# Substitutions in a minibinder against archease

Target, archease from an unclassified Acidobacteriota bacterium (possibly a single domain): MPFRFIDHTGDVGFELEGGTLAELLSEAVAAFACTLTDRERLGSAESRELELAAPAPDLLLHALLEELLYLFERDGFLAREGRMELAGERPWRLRARLAGECRDPQRLPLKLLVKGITYHQLAVAERDGGFHGRVLLDI

Starting design, an 88-residue minibinder: MELRVRFGVMPRENEDGEMERVGVLTVSYQRGSLRFILSSPFPLSEADAQLDKQIELFLDFVPDAPPDDLEVVVEGIEEALEEAKKEQ

Backbone model:
Amino acid sequence: MPFRFIDHTGDVGFELEGGTLAELLSEAVAAFACTLTDRERLGSAESRELELAAPAPDLLLHALLEELLYLFERDGFLAREGRMELAGERPWRLRARLAGECRDPQRLPLKLLVKGITYHQLAVAERDGGFHGRVLLDI
Amino acid sequence: MELRVRFGVMPRENEDGEMERVGVLTVSYQRGSLRFILSSPFPLSEADAQLDKQIELFLDFVPDAPPDDLEVVVEGIEEALEEAKKEQ
């Protein structure tokens, strides 16, 4: 169960699981796509590349999701999937290759309008030999 | 060519288990098809000084310096400065 949506008491977001931090970050891309649209209908013919640095995994997750939202707001680009390469812890450095498409609103209607990625209850923790993450969205 | 800067405020638990507020500065820049992003926490009392410091750190992060005609777009700094004043 790689991610689970949160929709309780007015909070909207998702929780993430991964065997590694890189896998958790890949699941964040998928979870975000599922939040915004029908991910099974997203193509993957277009790509975007990110190089991201942050001193902690929670900030890395937040910055990644903010960039996904920014690419959608700027270009209409929705990432179906992301391949993640992580290095270092001073800072954590992420190289992400995103595959997706620029949305045609008639073919891919939005499920939800996201205004931002909040810092409320933002968390990434190592547990049971893997990683767990949580993020709430501003709707 | 634009350098995008975002200020945020994040709750963080301190060593005593109490919640405090920490600033977060995120700087991003696009070159060709590649985006570069650097996210850094900072003490809210330093919000006013952090823009120049973070731009310097970002330029060290990006292998090639941006052009001299760099434009800086700043979001959220007014909210962060107001939060910093409240902690006085």

The site on the target combined an exposed strand, E49 to A54, with a helical face carrying L59, A63, E66, E67, Y70 and R74. Loop residues P55 and Y119 and strand residues R93 and R95 completed it. In the starting design, the binder's third strand paired with the exposed target strand through backbone hydrogen bonds from R35, I37 and S39. Its first two strands met the helical face and Y119, and its helix supplied F61.

All structures and binding outcomes here were computed, not measured. Each round modified the incumbent, the best design up to that point, and was compared with it.

## 1. R4->K + V24->L + F36->L

Binder R4, on the first strand, lay against target Y70. V24, on the second, touched target L59 and Y119, and F36, on the third, touched target E51. The variant was predicted to bind far worse, and the starting design stayed. No reliable bound arrangement emerged, so the loss could not be traced to a particular contact or substitution.

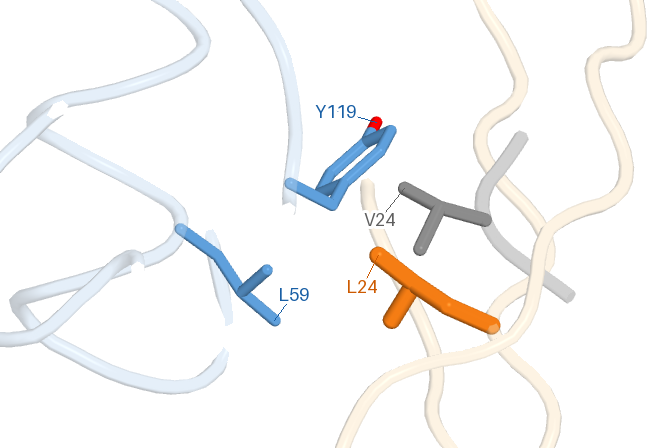
V24->L beside target L59 and Y119, with the old side chain in gray, the new one in orange and target residues in blue. Throughout, dashed lines are the polar contacts of just the one model drawn; the text goes by what most predictions agree on, which may be fewer bonds.

## 2. V9->L + R12->Y + F36->P

On the binder's first strand, V9 grazed target Y119 and R12 grazed target D58 and L59, while F36 rested on target E51. This combination ranked higher and became the incumbent.

L9 remained marginal, Y12 had no consistent target contact, and P36 only brushed E51. Elsewhere, binder L34 left target L50, but binder E2 gained a hydrogen bond to target Y70 and a salt bridge with R74. The benefit may have been indirect, through the way the sheet sat, and no single substitution could be credited.

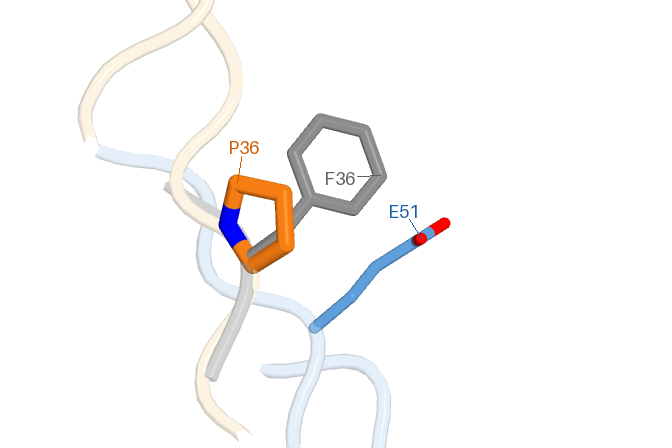
F36->P beside target E51.

## 3. L9->V + P36->Y

Binder L9 and P36 had only glancing contacts, with target Y119 and E51 respectively. Predicted affinity fell sharply, and both substitutions were dropped. The model could not place the binder with confidence, a result that such faint original contacts did not explain.

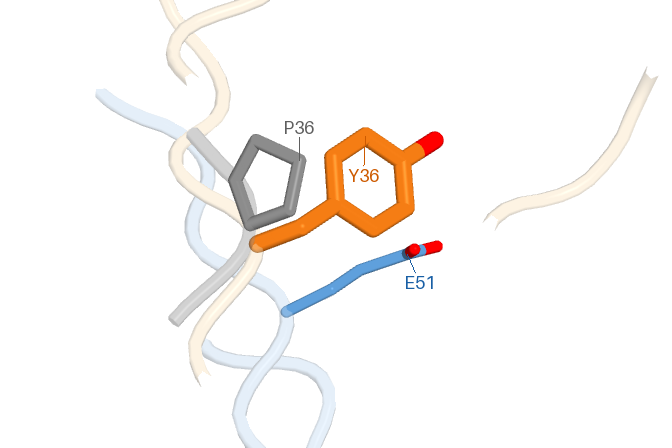
P36->Y near target E51, with the variant superimposed on the earlier design's pose.

## 4. L34->R + P36->Y

Binder L34, in the loop before the third strand, lay against target E49 and E51, and P36 skimmed E51. The pair ranked lower and was not kept.

R34 formed salt bridges with both glutamates but also approached the like charge of target R95, while Y36 settled on E51. Binder E2 lost its polar bonds to target Y70 and R74. Those losses and the repulsion may have outweighed the new ion pairs.

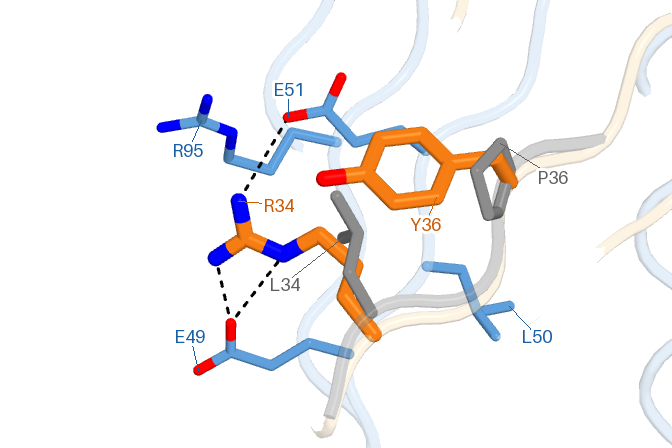
L34->R + P36->Y with target E49, L50, E51 and R95.

## 5. E2->D + S39->V

Binder E2, early in the first strand, bonded to target Y70 and R74. S39 made a backbone hydrogen bond with target A53. The variant was predicted to bind better and took over as incumbent.

D2 kept both polar interactions and added close contact with R74. V39 kept the backbone bond and reached target A54 and L59, a nonpolar patch that plausibly suited valine better than serine. Binder L34 regained target L50, while L38 drew away from A53. This round alone could not divide the credit.

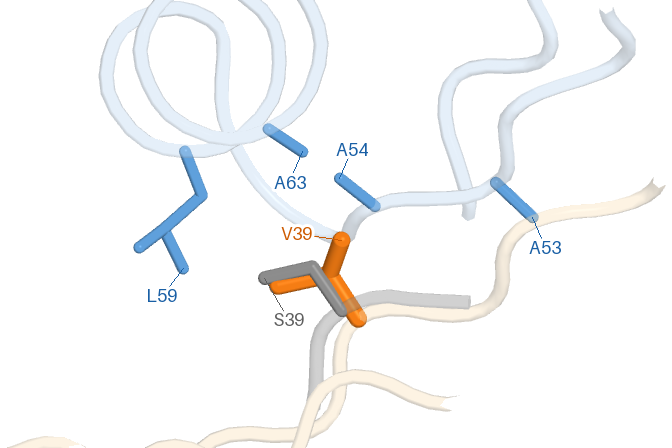
S39->V with target A53, A54, L59 and A63.

## 6. D2->E

Binder D2 held a hydrogen bond to target Y70 and a salt bridge with R74. Restoring glutamate ranked far lower, so aspartate stayed.

E2 found no stable contact, and binder F61 came off target E51. Glutamate had made these bonds before V39 was introduced, so the preference for the shorter acid probably depended on context. The result also suggested that valine alone did not account for the previous gain.

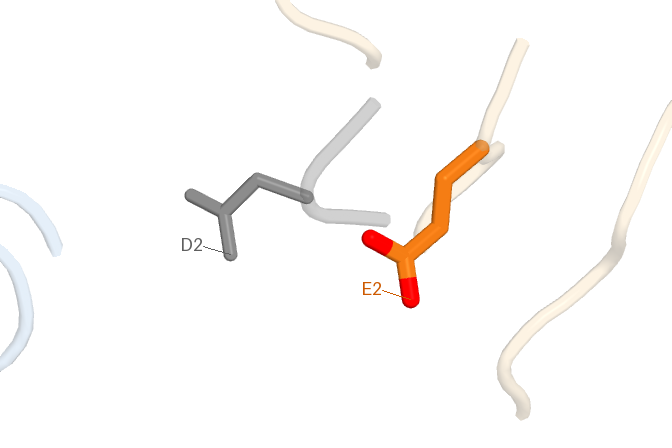
D2->E, with the old binder superimposed on the new pose and no target residue near enough to draw.

## 7. L34->A

Binder L34 covered target E49, L50 and E51. With alanine there, the design was predicted to bind far worse and was discarded. A34 hardly reached the two glutamates, and binder F61 again lost target E51. A methyl group was probably too small to cover the nonpolar stems of these side chains as leucine had.

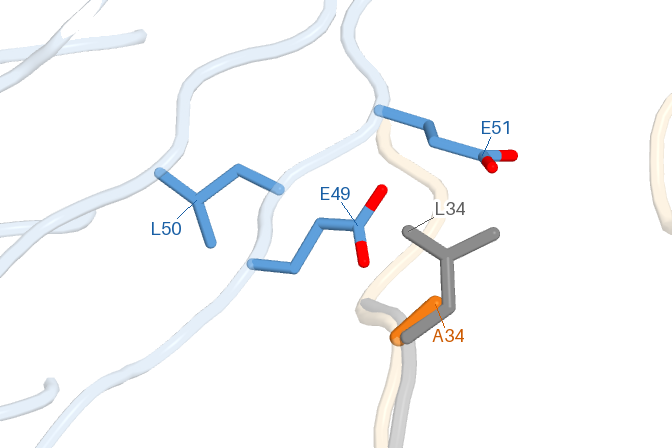
L34->A beside target E49, L50 and E51.

## 8. L9->F

Binder L9 sat at the edge of the interface, just brushing target Y119. Predicted affinity was lower with phenylalanine, and leucine was retained. F9 touched Y119 just as lightly, so the contacts offered no explanation. An effect within the binder's own fold was possible.

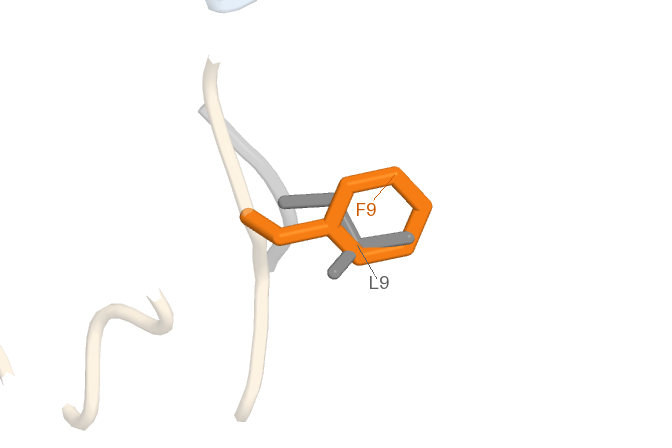
L9->F, with no target residue near enough to draw.

## 9. P41->L

Binder P41, toward the end of the third strand, rested on target P55 and L59. The substitution ranked higher, giving a new incumbent.

L41 kept both partners. Binder V39 now also reached target P55, and L34 reached R95, although V24 lost target L59 and Q30 lost its hydrogen bond to R74. Leucine's longer, flexible side chain may have fitted this nonpolar patch better and let the paired strand settle along its length.

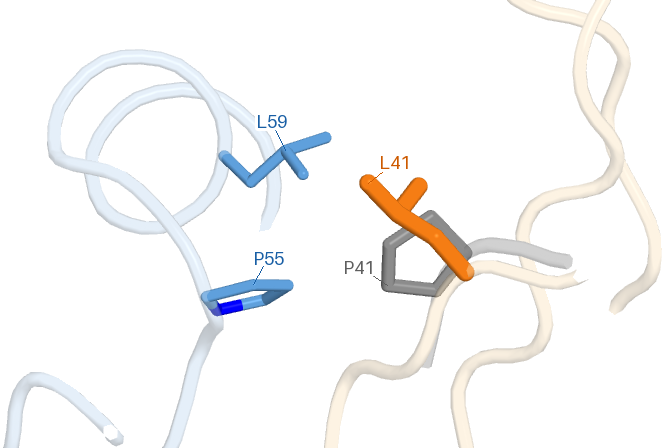
P41->L against target P55 and L59.

## 10. S28->H

Binder S28, on the second strand, was hydrogen bonded to target E67. The histidine variant was predicted to bind far worse and was set aside.

H28 still bonded to E67, but binder R35 shifted its packing from target E67 and Y70 toward L71, and L34 lost target R95. The ring probably crowded the neighboring arginine, a cost that keeping the hydrogen bond did not offset.

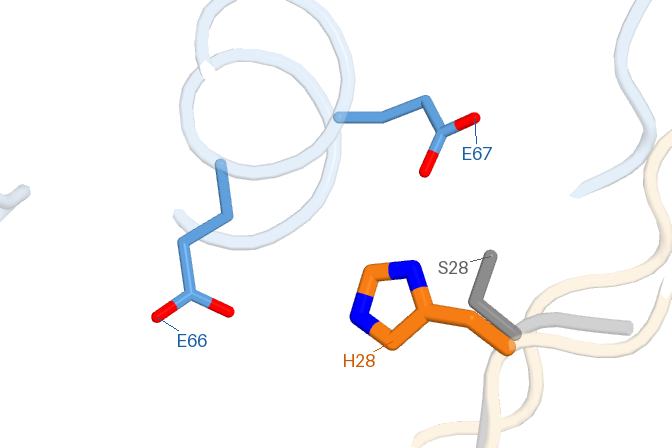
S28->H beside target E66 and E67.

## 11. I37->N + L41->W

Binder I37, in the middle of the paired strand, contacted target L50, L52 and E67 and made backbone bonds with E51 and A53. L41 covered target P55 and L59. Together the substitutions ranked far lower, and neither was adopted.

N37 kept the backbone bonds but packed only against L52, and W41 only against L59. The bond from binder S28 to target E67 also disappeared. A polar amide among leucines and an oversized ring near P55 were both plausible causes.

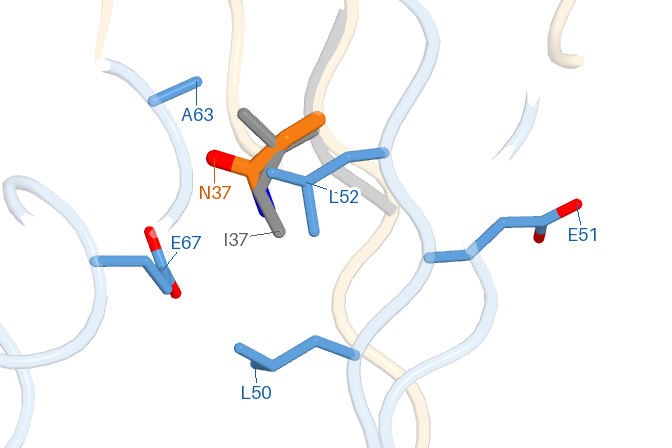
I37->N among target L50, E51, L52, A63 and E67.

## 12. S28->Y

The hydroxyl of binder S28 was a natural partner for the carboxylate of target E67. Tyrosine lowered predicted affinity, leaving the incumbent in place.

Y28 made no such bond and only skimmed target E66 and E67. Binder I37 lost target L50, and L34 lost R95. The ring likely carried its hydroxyl too far out and disturbed the adjacent strand.

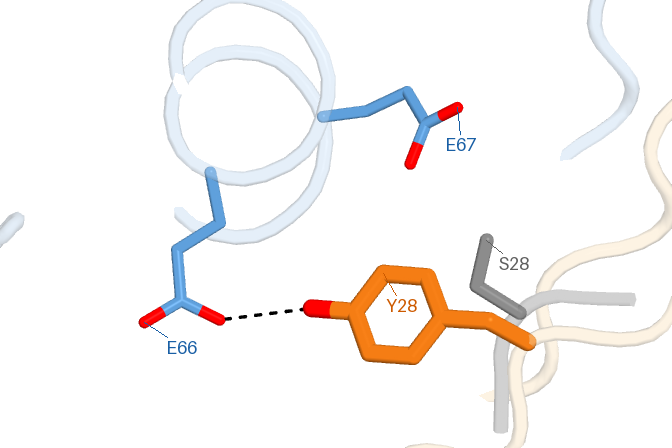
S28->Y beside target E66 and E67.

## 13. S28->R

This round put a positive charge where binder S28 had bonded to target E67. It ranked far lower and was not carried forward. No trustworthy pose was obtained. Although the charge complemented target E66 and E67, arginine may have been too large for the space, as histidine and tyrosine seemed to be.

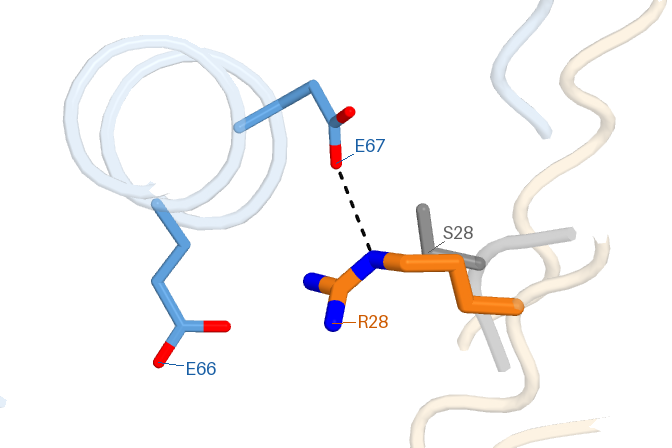
S28->R near target E66 and E67.

## 14. S28->T + S33->E + L41->V

Binder S28 bonded to target E67, loop residue S33 grazed target E49, and L41 touched target P55 and L59. The variant was predicted to bind worse, so the incumbent stood.

T28 lost the hydrogen bond, E33 stayed peripheral, and V41 reached only P55. Binder D2 also packed less closely on target Y70. Branching at position 28, shorter reach at 41 or an added acid near E49 could each have contributed.

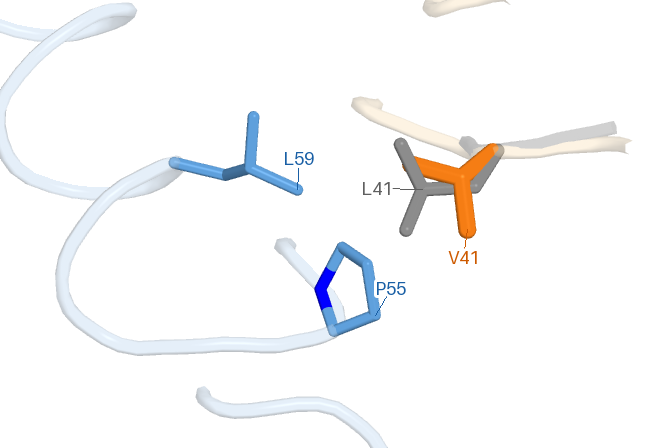
L41->V beside target P55 and L59.

## 15. G8->V + L9->M

Binder G8 and L9, neighbors on the first strand, each made faint contact with target Y119. Predicted affinity was much lower, and the pair was dropped.

V8 did press against Y119, while M9 had no lasting contact. However, binder M10 lost target L59 and L41 lost P55, even as V24 regained L59. Adding a side chain at position 8 may have lifted this end of the sheet, though its effect was not isolated.

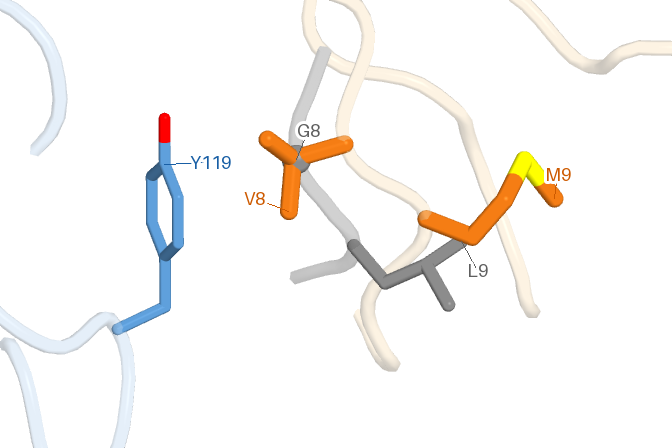
G8->V + L9->M near target Y119.

## 16. Q30->N + V39->K

Binder Q30, on the second strand, only brushed target R74. V39 made a backbone bond with target A53 and nestled against A54, P55 and L59. The variant ranked far lower and was discarded.

N30 bonded to the backbone of target E49, but K39 lost all consistent contact. Binder R35 lost its backbone bond to E49, and L34 left target L50 and E51. A long, charged lysine in the nonpolar patch was a likely, though unproven, cause of the disrupted pairing.

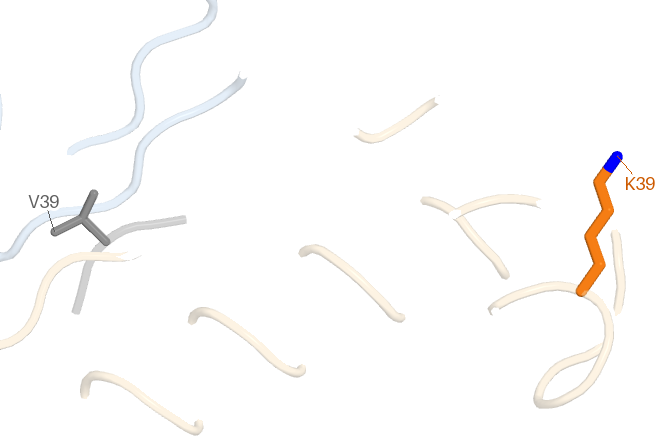
V39->K, with the old binder superimposed on the new pose and no target residue near enough to draw.

## 17. S28->Y + Q30->N

Binder S28 supplied the hydrogen bond to target E67, and Q30 lay loosely by target R74. This design was predicted to bind far worse and was not kept.

Both new residues only grazed the target helix, and binder L34 came away from target E49, L50 and E51. The drop exceeded that of S28->Y alone, suggesting that asparagine added a cost of its own in this setting.

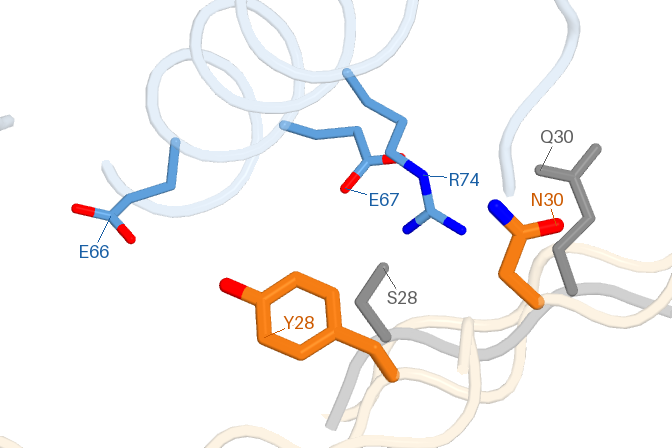
S28->Y + Q30->N with target E66, E67 and R74.

## 18. L9->R + L34->R + F61->L

Binder L9 skimmed target Y119, and L34 touched target E49, L50, E51 and R95. From the binder's helix, F61 spanned target E51, L52, A53 and R93. The combination ranked lower, and the incumbent remained.

R9 stayed marginal, R34 had only a salt bridge with E51, and L61 touched only A53. Binder R35 lost its backbone bond to target E49, and M10 left L59. One ion pair probably could not replace the broad coverage of the target strand.

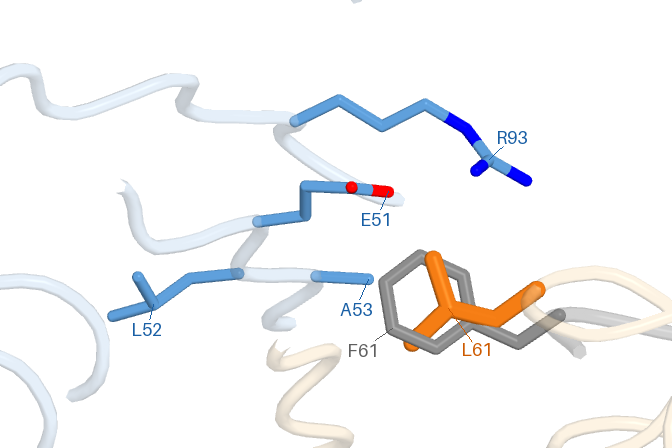
F61->L with target E51, L52, A53 and R93.

## 19. S28->Y + R35->E + L38->E

Binder S28 bonded to target E67, and L38 grazed target A53. R35 made backbone bonds with target E49 and E51, lay against L50, E67 and Y70, and formed a salt bridge with E67 despite the nearby positive charge of R74. Predicted affinity dropped steeply, and none of the substitutions was retained.

E35 paired with R74 but faced the like charge of E67 and lost the backbone bonds. Y28 and E38 made only slight contact, and binder L34 and I37 both left target L50. Since tyrosine alone had cost less, the acids probably added to the loss, perhaps by loosening the strand pairing.

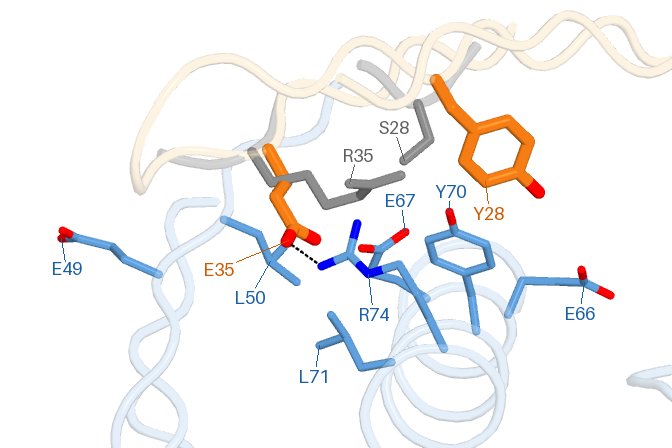
R35->E + S28->Y with target E49, L50, E66, E67, Y70, L71 and R74.

## The final design and what the target favored

The best design was the incumbent from round 9, carrying E2->D + V9->L + R12->Y + F36->P + S39->V + P41->L. It was predicted to bind far better than the starting design, with a confidently modelled interface.

Final sequence: MDLRVRFGLMPYENEDGEMERVGVLTVSYQRGSLRPILVSLFPLSEADAQLDKQIELFLDFVPDAPPDDLEVVVEGIEEALEEAKKEQ

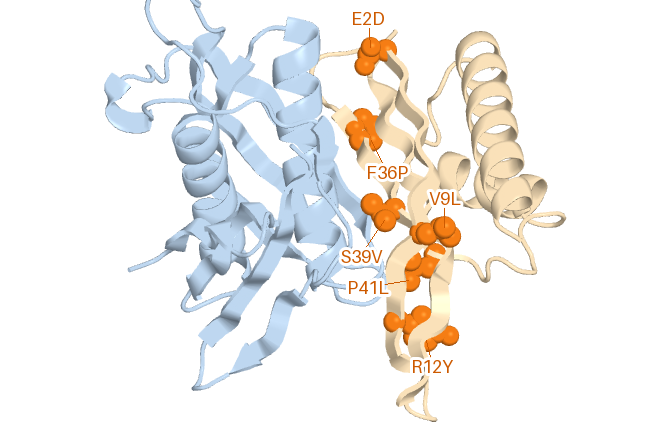
The final complex, with the target in pale blue, the binder in pale orange and side chains that differ from the start as orange spheres.

The predictions favored a binder strand paired with target E49 to A53 through the backbone of positions 35, 37 and 39. Around it they favored medium-sized nonpolar side chains: binder L34 over target E49 to E51, I37 against L50 and L52, and V39 and L41 on the patch around P55 and L59. Binder F61 covered the target strand, while M10 and V24 met target Y119. Support was most direct for L34 and L41, which were tested singly.

Along the target helix, the predictions favored closely fitted polar groups: a short acid at binder position 2 for Y70 and R74, and serine at 28 for E67. The arginines at binder positions 4, 6 and 35 met target Y70, E66 and E67 respectively, though none was tested alone.

The predictions argued against enlarging binder position 28, shrinking 34, or putting polar or charged side chains at 37 and 39. Leucine at 9 and proline at 36 were best left alone despite their faint contacts. New salt bridges did not help in variants that gave up existing packing or backbone pairing.